Designing a nanobody against ketohydroxyglutarate aldolase

How can a binder grip a mostly helical surface where small alanines lie among glutamates, glutamines and lysines? It must cover the nonpolar patches without stranding polar groups away from water. That is the problem posed by this site on ketohydroxyglutarate aldolase from Planctomycetia. All structures and binding outcomes here are computed, and none has been measured.

The target sequence, possibly one domain of the enzyme: MAEPMKVIVTLDDKHVPEIEQIAAQCEAAGMKVMSQLEMLGQITGDVDPKLQAALREIPGVLSVEESKDVQL

The starting nanobody: QVQLVESGGGLVQAGGSLRLSCAASGFTVEGNINRWYRQAPGKEREWVAAISPYDGRTYYADSVKGRFTISRDNAKNTVYLQMNSLKPEDTAVYYCNVLVIRDSGSVDNYWGQGTQVTVSA

Modelled complex:
């Protein structure tokens, strides 16, 4: 089993008010959501590296980036 | 030749039920991310429901929780949306969607043509 990676999902500005529903879509795509940072428009958590590309196909997602700060 | 074909839409009275079907060809629905979206006139397309291939859990938008159920019949390669207790605000074109995650790491994003659901008061 691949090691989960820590990711930050950034939402476009129009979709920030829908962060809770977008987080549910991230979970459906295999992300374990840990935080919803409404002021930053970001959702953080863990995902299998092979599944991270699916997060970019969720409407309202601007970017998906690996978080090095939480890999300690 | 990849296709997703929705069916089962129509006109129904408030409080009624409909079951939408999404038949897939050219790929299997099992093992991939299966989603339903809808778009009402003058609104953006909104997410309705999903099945995760990883744990089989189902996920729903708050506006439909307790009323809609997404399911899958792998033998028929078909995804369903059971819609109960329908309200006029559920009126929309409903789209099925499948995200196919390839071994290469790329994702193919397939949409159906949509099926109209109209709920009269």
């Amino acid at each position: 089993m691949a090691e989960p990676m820590k990711v930050i999902v950034t939402l476009d500005d129009k979709h920030v008010p829908e962060i809770e529903q977008i987080a549910a879509q991230c979970e459906a795509a295999g992300m374990k959501v840990m935080s919803q940072l409404e002021m930053l428009g970001q959702i953080t958590g863990d995902v299998d590296p092979k599944l991270q590309a699916a997060l970019r196909e969720i409407p309202g997602v601007l970017s998906v980036e690996e978080s090095k700060d939480v890999q300690l | 030749q990849v296709q997703l074909v929705e069916s089962g839409g129509g006109l129904v009275q408030a409080g009624g039920s409909l079951r939408l079907s999404c038949a897939a060809s050219g790929f299997t629905v099992e093992g991939n991310i299966n989603r339903w979206y809808r778009q009402a006139p003058g609104k953006e397309r909104e997410w309705v429901a999903a099945i995760s291939p990883y744990d089989g859990r189902t996920y729903y938008a708050d506006s439909v929780k307790g009323r809609f159920t997404i399911s899958r019949d792998n033998a028929k390669n078909t995804v369903y949306l059971q819609m109960n207790s329908l309200k006029p605000e559920d009126t929309a074109v409903y789209y099925c969607n499948v995200l196919v995650i390839r071994d290469s790491g790329s994702v193919d994003n397939y949409w159906g043509q949509g099926t109209q659901v109209t709920v009269s008061a």

Residues are numbered sequentially along each chain, without an antibody numbering scheme. Every mutation is in the nanobody and is made on the best design so far.

1. Problem: How do S52→T and I101→R affect recognition of the target? Solution: Predicted recognition suffers badly, and no reliable complex emerges. In CDR2, S52 hydrogen-bonds to the backbone of target A28, while I101 in CDR3 covers target L51 and A54. Arginine may suit that nonpolar patch poorly, but the two effects cannot be separated.

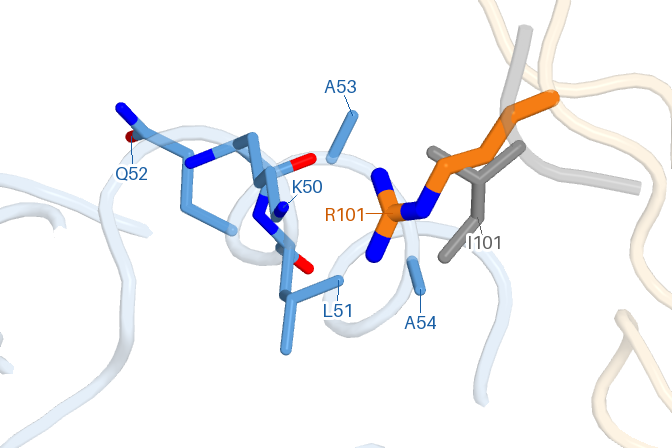
I101→R overlaid on the earlier pose near target L51 and A54, with old side chains gray, new ones orange and target residues blue. The close-ups each come from a single predicted structure, whose polar contacts are dashed; the description keeps to bonds found in a majority of the models.

2. Problem: Is the binder improved by L99→N and V107→F? Solution: It appears not; predicted binding is far worse, with no dependable placement. These CDR3 positions lie against target E57 and target A53 and A54, respectively. Asparagine offers less nonpolar surface, and phenylalanine may crowd the helix.

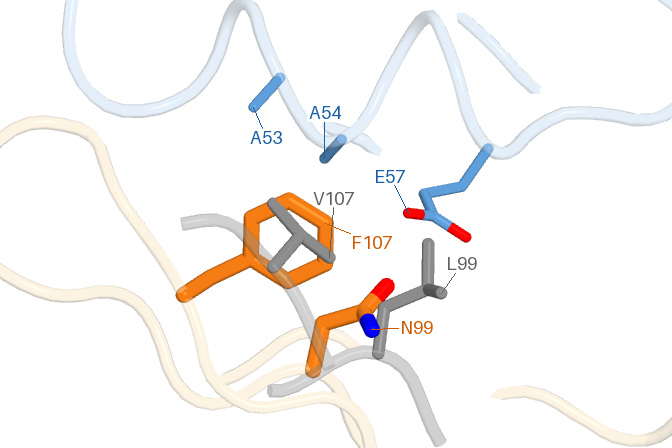
V107→F and L99→N near target A53, A54 and E57.

3. Problem: Would the I33→T, L99→K, G105→E variant be expected to bind less well? Solution: Yes, far less well. Beforehand, I33 in CDR1 meets target A29, L99 meets target E57, and G105 in CDR3 grazes target A53. All become more polar, but without a credible complex the cause stays unclear.

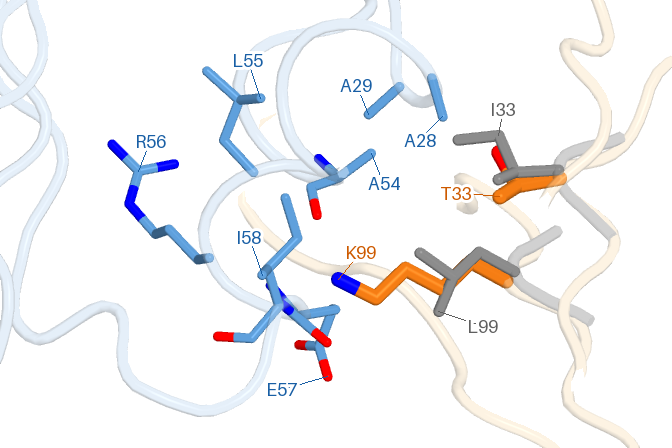
I33→T and L99→K overlaid on the earlier pose near target A29 and E57.

4. Problem: What do P53→A and Y54→D in CDR2 do to recognition? Solution: Predicted recognition improves, and both mutations are kept. Position 53 still only brushes target A28. D54 gives up the tyrosine's contacts with target A29, G30 and L51, and the binder's S52 loses its hydrogen bond. These losses do not explain the gain.

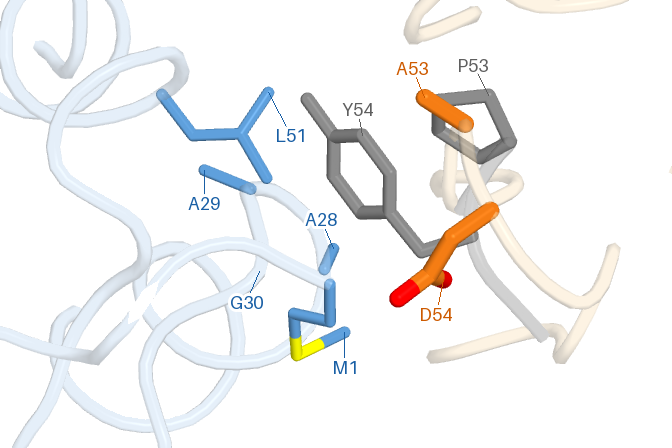
Y54→D and P53→A near target A28, A29, G30 and L51.

5. Problem: Does R35→Y in CDR1 improve the binder? Solution: It appears so; predicted binding strengthens, and Y35 is carried forward. The arginine hydrogen-bonds to the backbone of target E57, whereas tyrosine bonds to the backbone of target Q25 and rests against that residue. A rigid ring tipped with a hydroxyl plausibly fits this helix better than a flexible, charged chain.

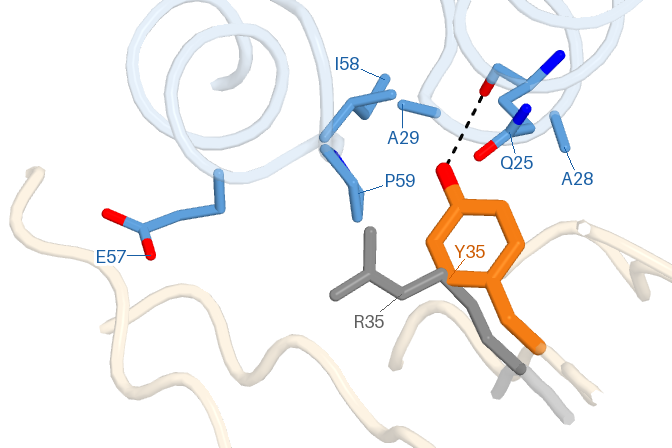
R35→Y near target Q25 and E57.

6. Problem: Would the S52→F, V107→M variant be expected to bind less well than the best design so far? Solution: Yes, much less well, and its placement is uncertain. S52 sits against target A28, and V107 against target A53, A54 and E57. Both replacements are larger, so crowding is possible.

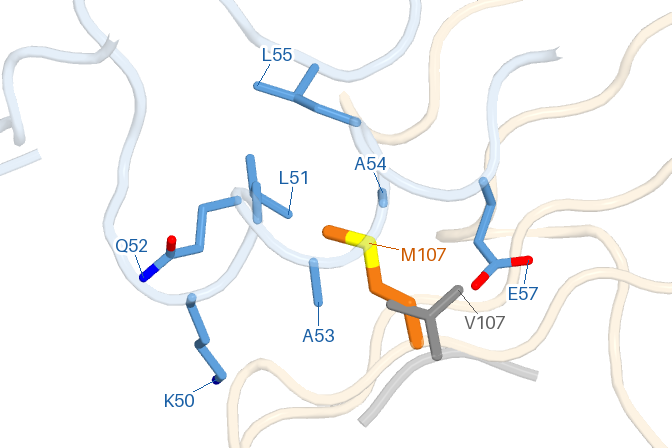
V107→M overlaid on the earlier pose near target A53, A54 and E57.

7. Problem: How does recognition respond to Y35→L, Y59→S and N109→I? Solution: It falls sharply in the prediction, leaving no trustworthy complex. Leucine and isoleucine cannot supply the side-chain hydrogen bonds of Y35 to target Q25 and of N109, in CDR3, to target E57. Serine removes the CDR2 ring covering target E27 and A28. Any of these could matter.

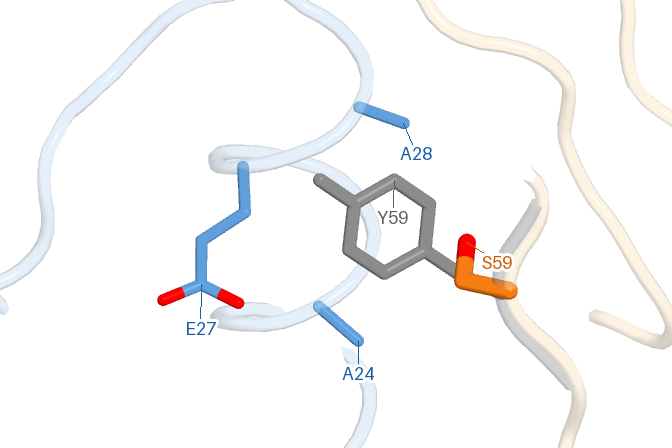
Y59→S overlaid on the earlier pose near target A24, E27 and A28.

8. Problem: Is the binder improved by Y35→W and V107→L? Solution: It appears not; modelled binding worsens greatly. L107 keeps the valine's partners, but W35 touches target I58 in place of bonding to target Q25, and the binder's N109 no longer nestles against target E57. The lost hydroxyl is a plausible cause, though it is not isolated.

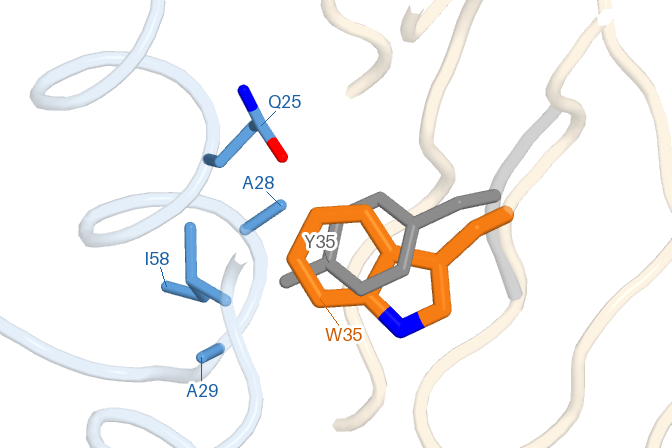
Y35→W near target Q25 and I58.

9. Problem: Would the I33→V, S52→I, V107→A variant be predicted to bind less well? Solution: Yes, by a wide margin, with no convincing arrangement. Shrinking I33 and V107 may loosen their fit on target A29 and the target helix around A54, while I52 adds bulk beside target A28.

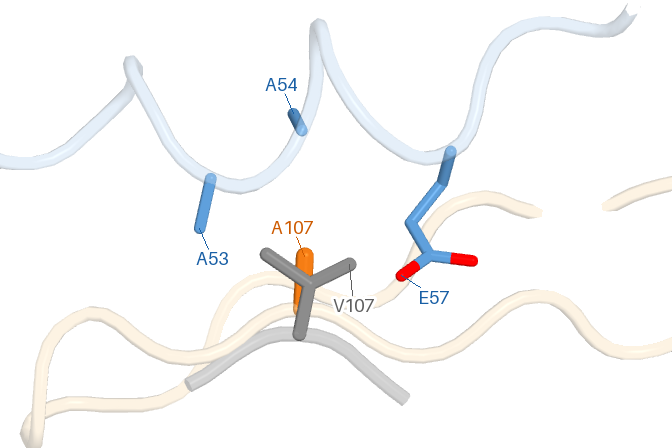
V107→A near target A53, A54 and E57.

10. Problem: What is the effect of I33→T, D54→Y and L99→K on recognition? Solution: Predicted recognition improves, and all three are kept. T33 trades contact with target A29 for a hydrogen bond to the backbone of target A28, and the binder's S52 regains its own bond there. Y54 again covers target A29, G30 and L51. K99 exchanges target A54 for I58 and stays against target E57, where positive charge may help, though no salt bridge appears. T33 and K99 also feature in variant 3, so their value seems to depend on the surrounding residues.

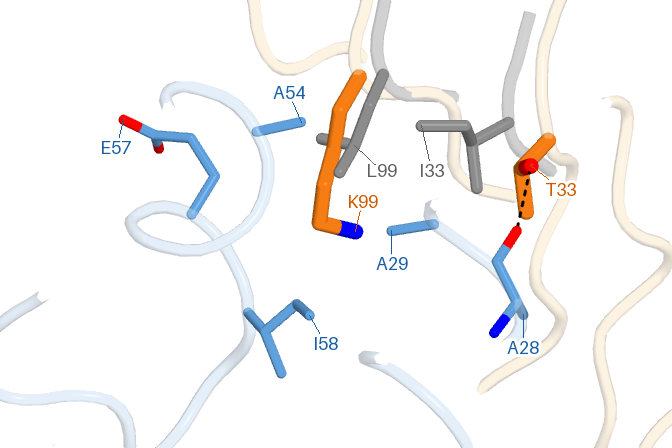
L99→K and I33→T near target A28, A29, E57 and I58.

11. Problem: Does S52→D improve the binder? Solution: It appears not; predicted binding drops steeply, and no reliable complex forms. Serine can donate a hydrogen bond to a backbone carbonyl such as that of target A28. Aspartate normally cannot, and it probably brings an unpaired charge into a tight space.

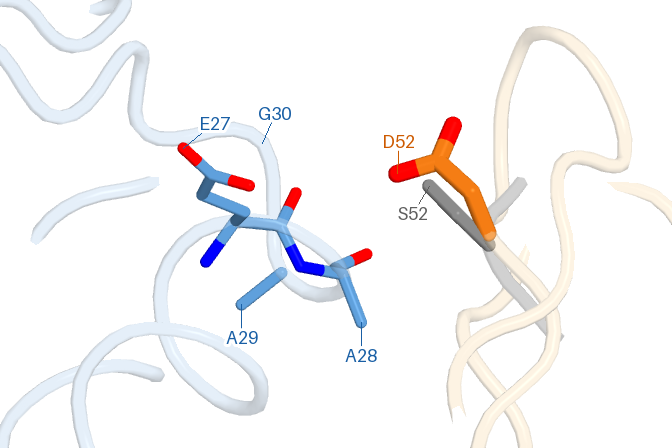
S52→D overlaid on the earlier pose near target E27, A28 and A29.

12. Problem: Would the D55→N, Y59→R, K99→V variant be expected to bind less well? Solution: Yes, far less well, and it docks differently. R59 abandons the tyrosine's patch of target A24, E27 and A28 for a salt bridge with target D13. Position 55 in CDR2, previously skimming target E27, bonds to target Q42 and E65, while V99 has no lasting partner. The new contacts apparently cannot replace the old interface.

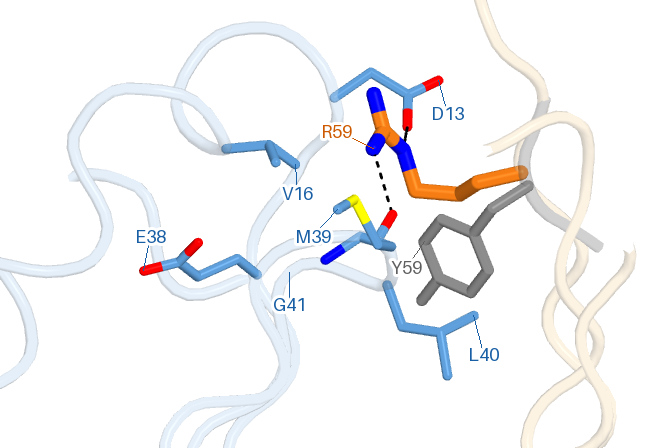
Y59→R near target D13, V16, M39 and L40, with the old binder overlaid on the new pose.

13. Problem: How do T33→I, Y54→G and K99→L affect recognition? Solution: Computed recognition suffers heavily. I33 returns to target A29, L99 swaps target I58 for A54, and G54 loses the ring's contacts. The binder's bonds from positions 33 and 52 to target A28 both vanish, suggesting that this cluster works as a unit.

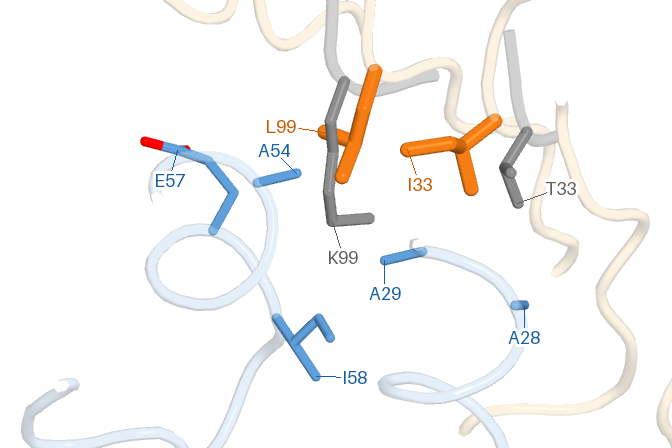
K99→L and T33→I near target A28, A29, A54 and I58.

14. Problem: Is the binder improved by Y35→G? Solution: It appears not; predicted binding is much weaker. Glycine keeps neither the hydrogen bond nor the close fit against target Q25. This lone mutation shows how much the tyrosine matters in the model, although added backbone flexibility could contribute.

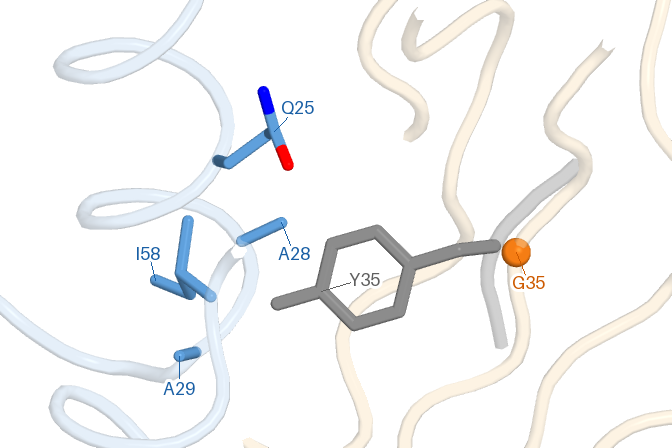
Y35→G near target Q25, A28 and A29.

15. Problem: Would the Y59→R, K99→R variant be predicted to bind less well than the best design so far? Solution: Yes, far less well. R99 keeps the lysine's partners, and R59 gains a salt bridge with target E27 but leaves target A28. The binder shifts, loosening its framework Y37 from target Q25. An exposed charge pair may be a poor trade for the ring's fit.

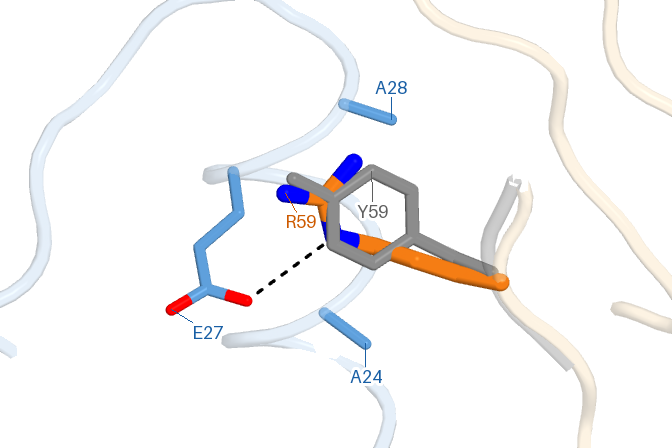
Y59→R near target A24, E27 and A28.

16. Problem: What does G105→E do to recognition? Solution: Predicted recognition looks essentially the same, and the mutation is not kept. Glycine only grazes target A53, and glutamate has no consistent partner, probably facing water. New contacts from the binder's Y35 to target A28 and its E44 to target K14 bring no clear benefit.

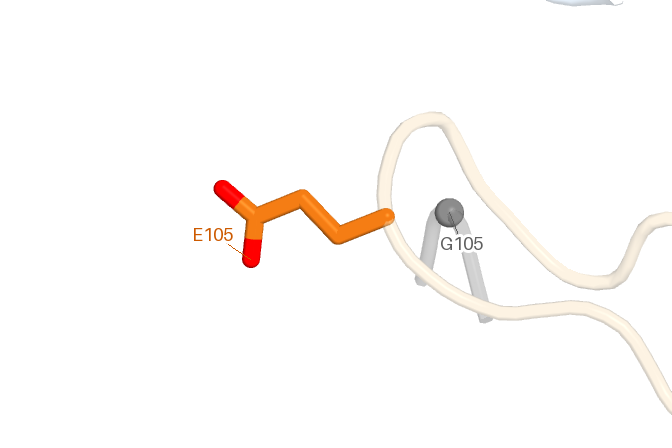
G105→E, with no target residue close enough to draw.

17. Problem: Do Y35→L and A50→K improve the binder? Solution: It appears not; modelled binding is far worse, in a different orientation. L35 loses the bond to target Q25. In CDR2, position 50 goes from brushing target A28 to forming salt bridges with target E20 and E38. Lysine may not fit the original interface, though losing the tyrosine could suffice.

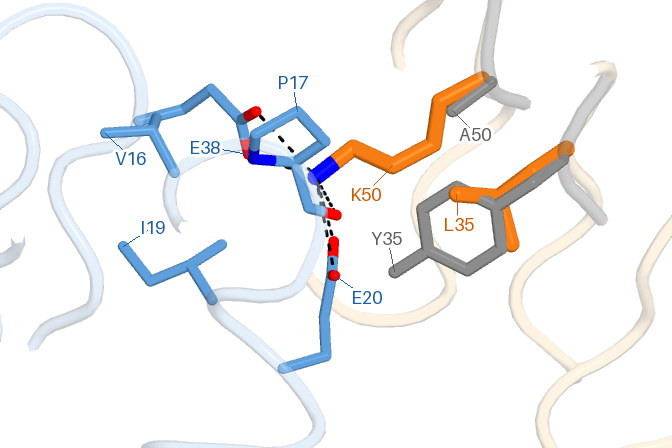
A50→K and Y35→L near target P17, E20 and E38, with the old binder overlaid on the new pose.

18. Problem: Would the T33→G, Y35→T, N109→R variant be expected to bind less well? Solution: Yes, much less well, with no dependable docking. The mutations replace side chains that hydrogen-bond to target A28, Q25 and E57, respectively. Arginine could in principle pair with that glutamate, but it does not rescue this combination.

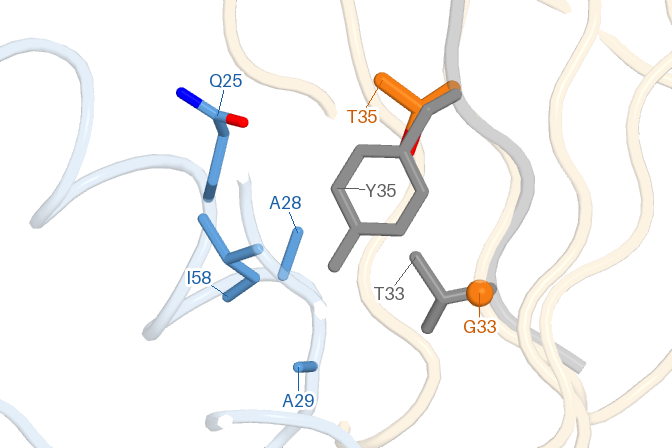
Y35→T and T33→G overlaid on the earlier pose near target Q25 and A28.

19. Problem: How do Y59→T and G105→A affect recognition? Solution: Predicted recognition suffers greatly. A105 skims target A53 just as glycine does, but T59 only brushes target A24 and leaves target E27 and A28. The missing ring is the likelier cause, despite new contacts from the binder's K99 to target A54 and its W111 to target P59.

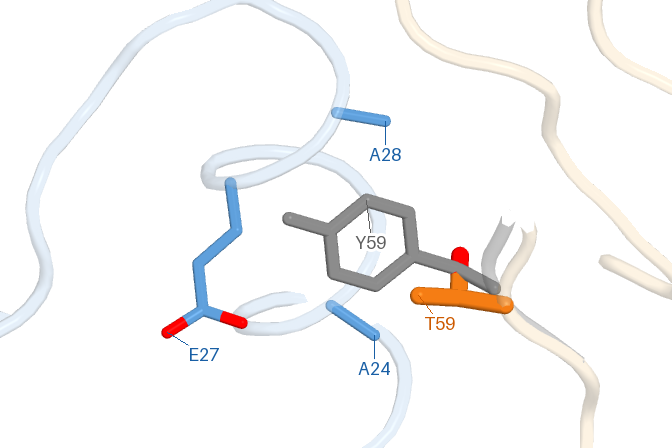
Y59→T near target A24, E27 and A28.

The best design overall is variant 10, which differs from the start by I33→T, R35→Y, P53→A and L99→K. It is predicted to bind far better, with a confidently modelled interface.

Its sequence: QVQLVESGGGLVQAGGSLRLSCAASGFTVEGNTNYWYRQAPGKEREWVAAISAYDGRTYYADSVKGRFTISRDNAKNTVYLQMNSLKPEDTAVYYCNVKVIRDSGSVDNYWGQGTQVTVSA

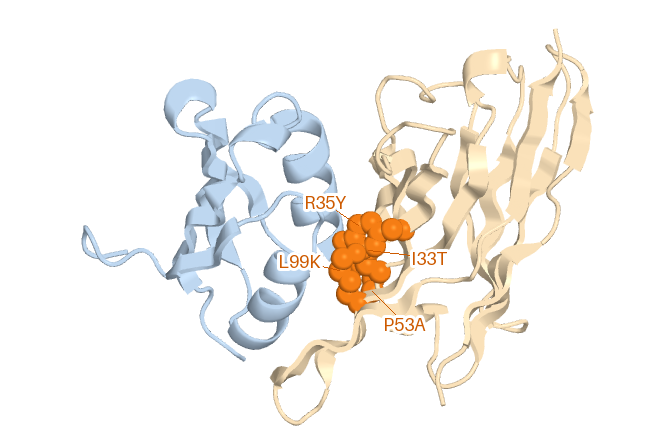
The final complex, with the target pale blue, the binder pale orange and side chains that differ from the start as orange spheres.

So what does this target want from a binder? The predictions favor hydroxyl groups that reach its backbone: Y35 for target Q25, and T33 and S52 for target A28. The evidence is cleanest for Y35 and S52, since both are tested alone. Aromatic residues cover the surroundings, with Y59 and framework Y37 and W47 along the target helix from Q21 to A28, and Y54 over target A29, G30 and L51. In CDR3, the favored design places modest nonpolar side chains, I101 and V107, around target A54, and K99 and N109 against target E57.

The predictions argue against bulk or charge at binder position 52, removing the tyrosines at 35 or 59, and sacrificing a close fit for a salt bridge. Position 105, at the rim, tolerates glutamate but gains nothing from it.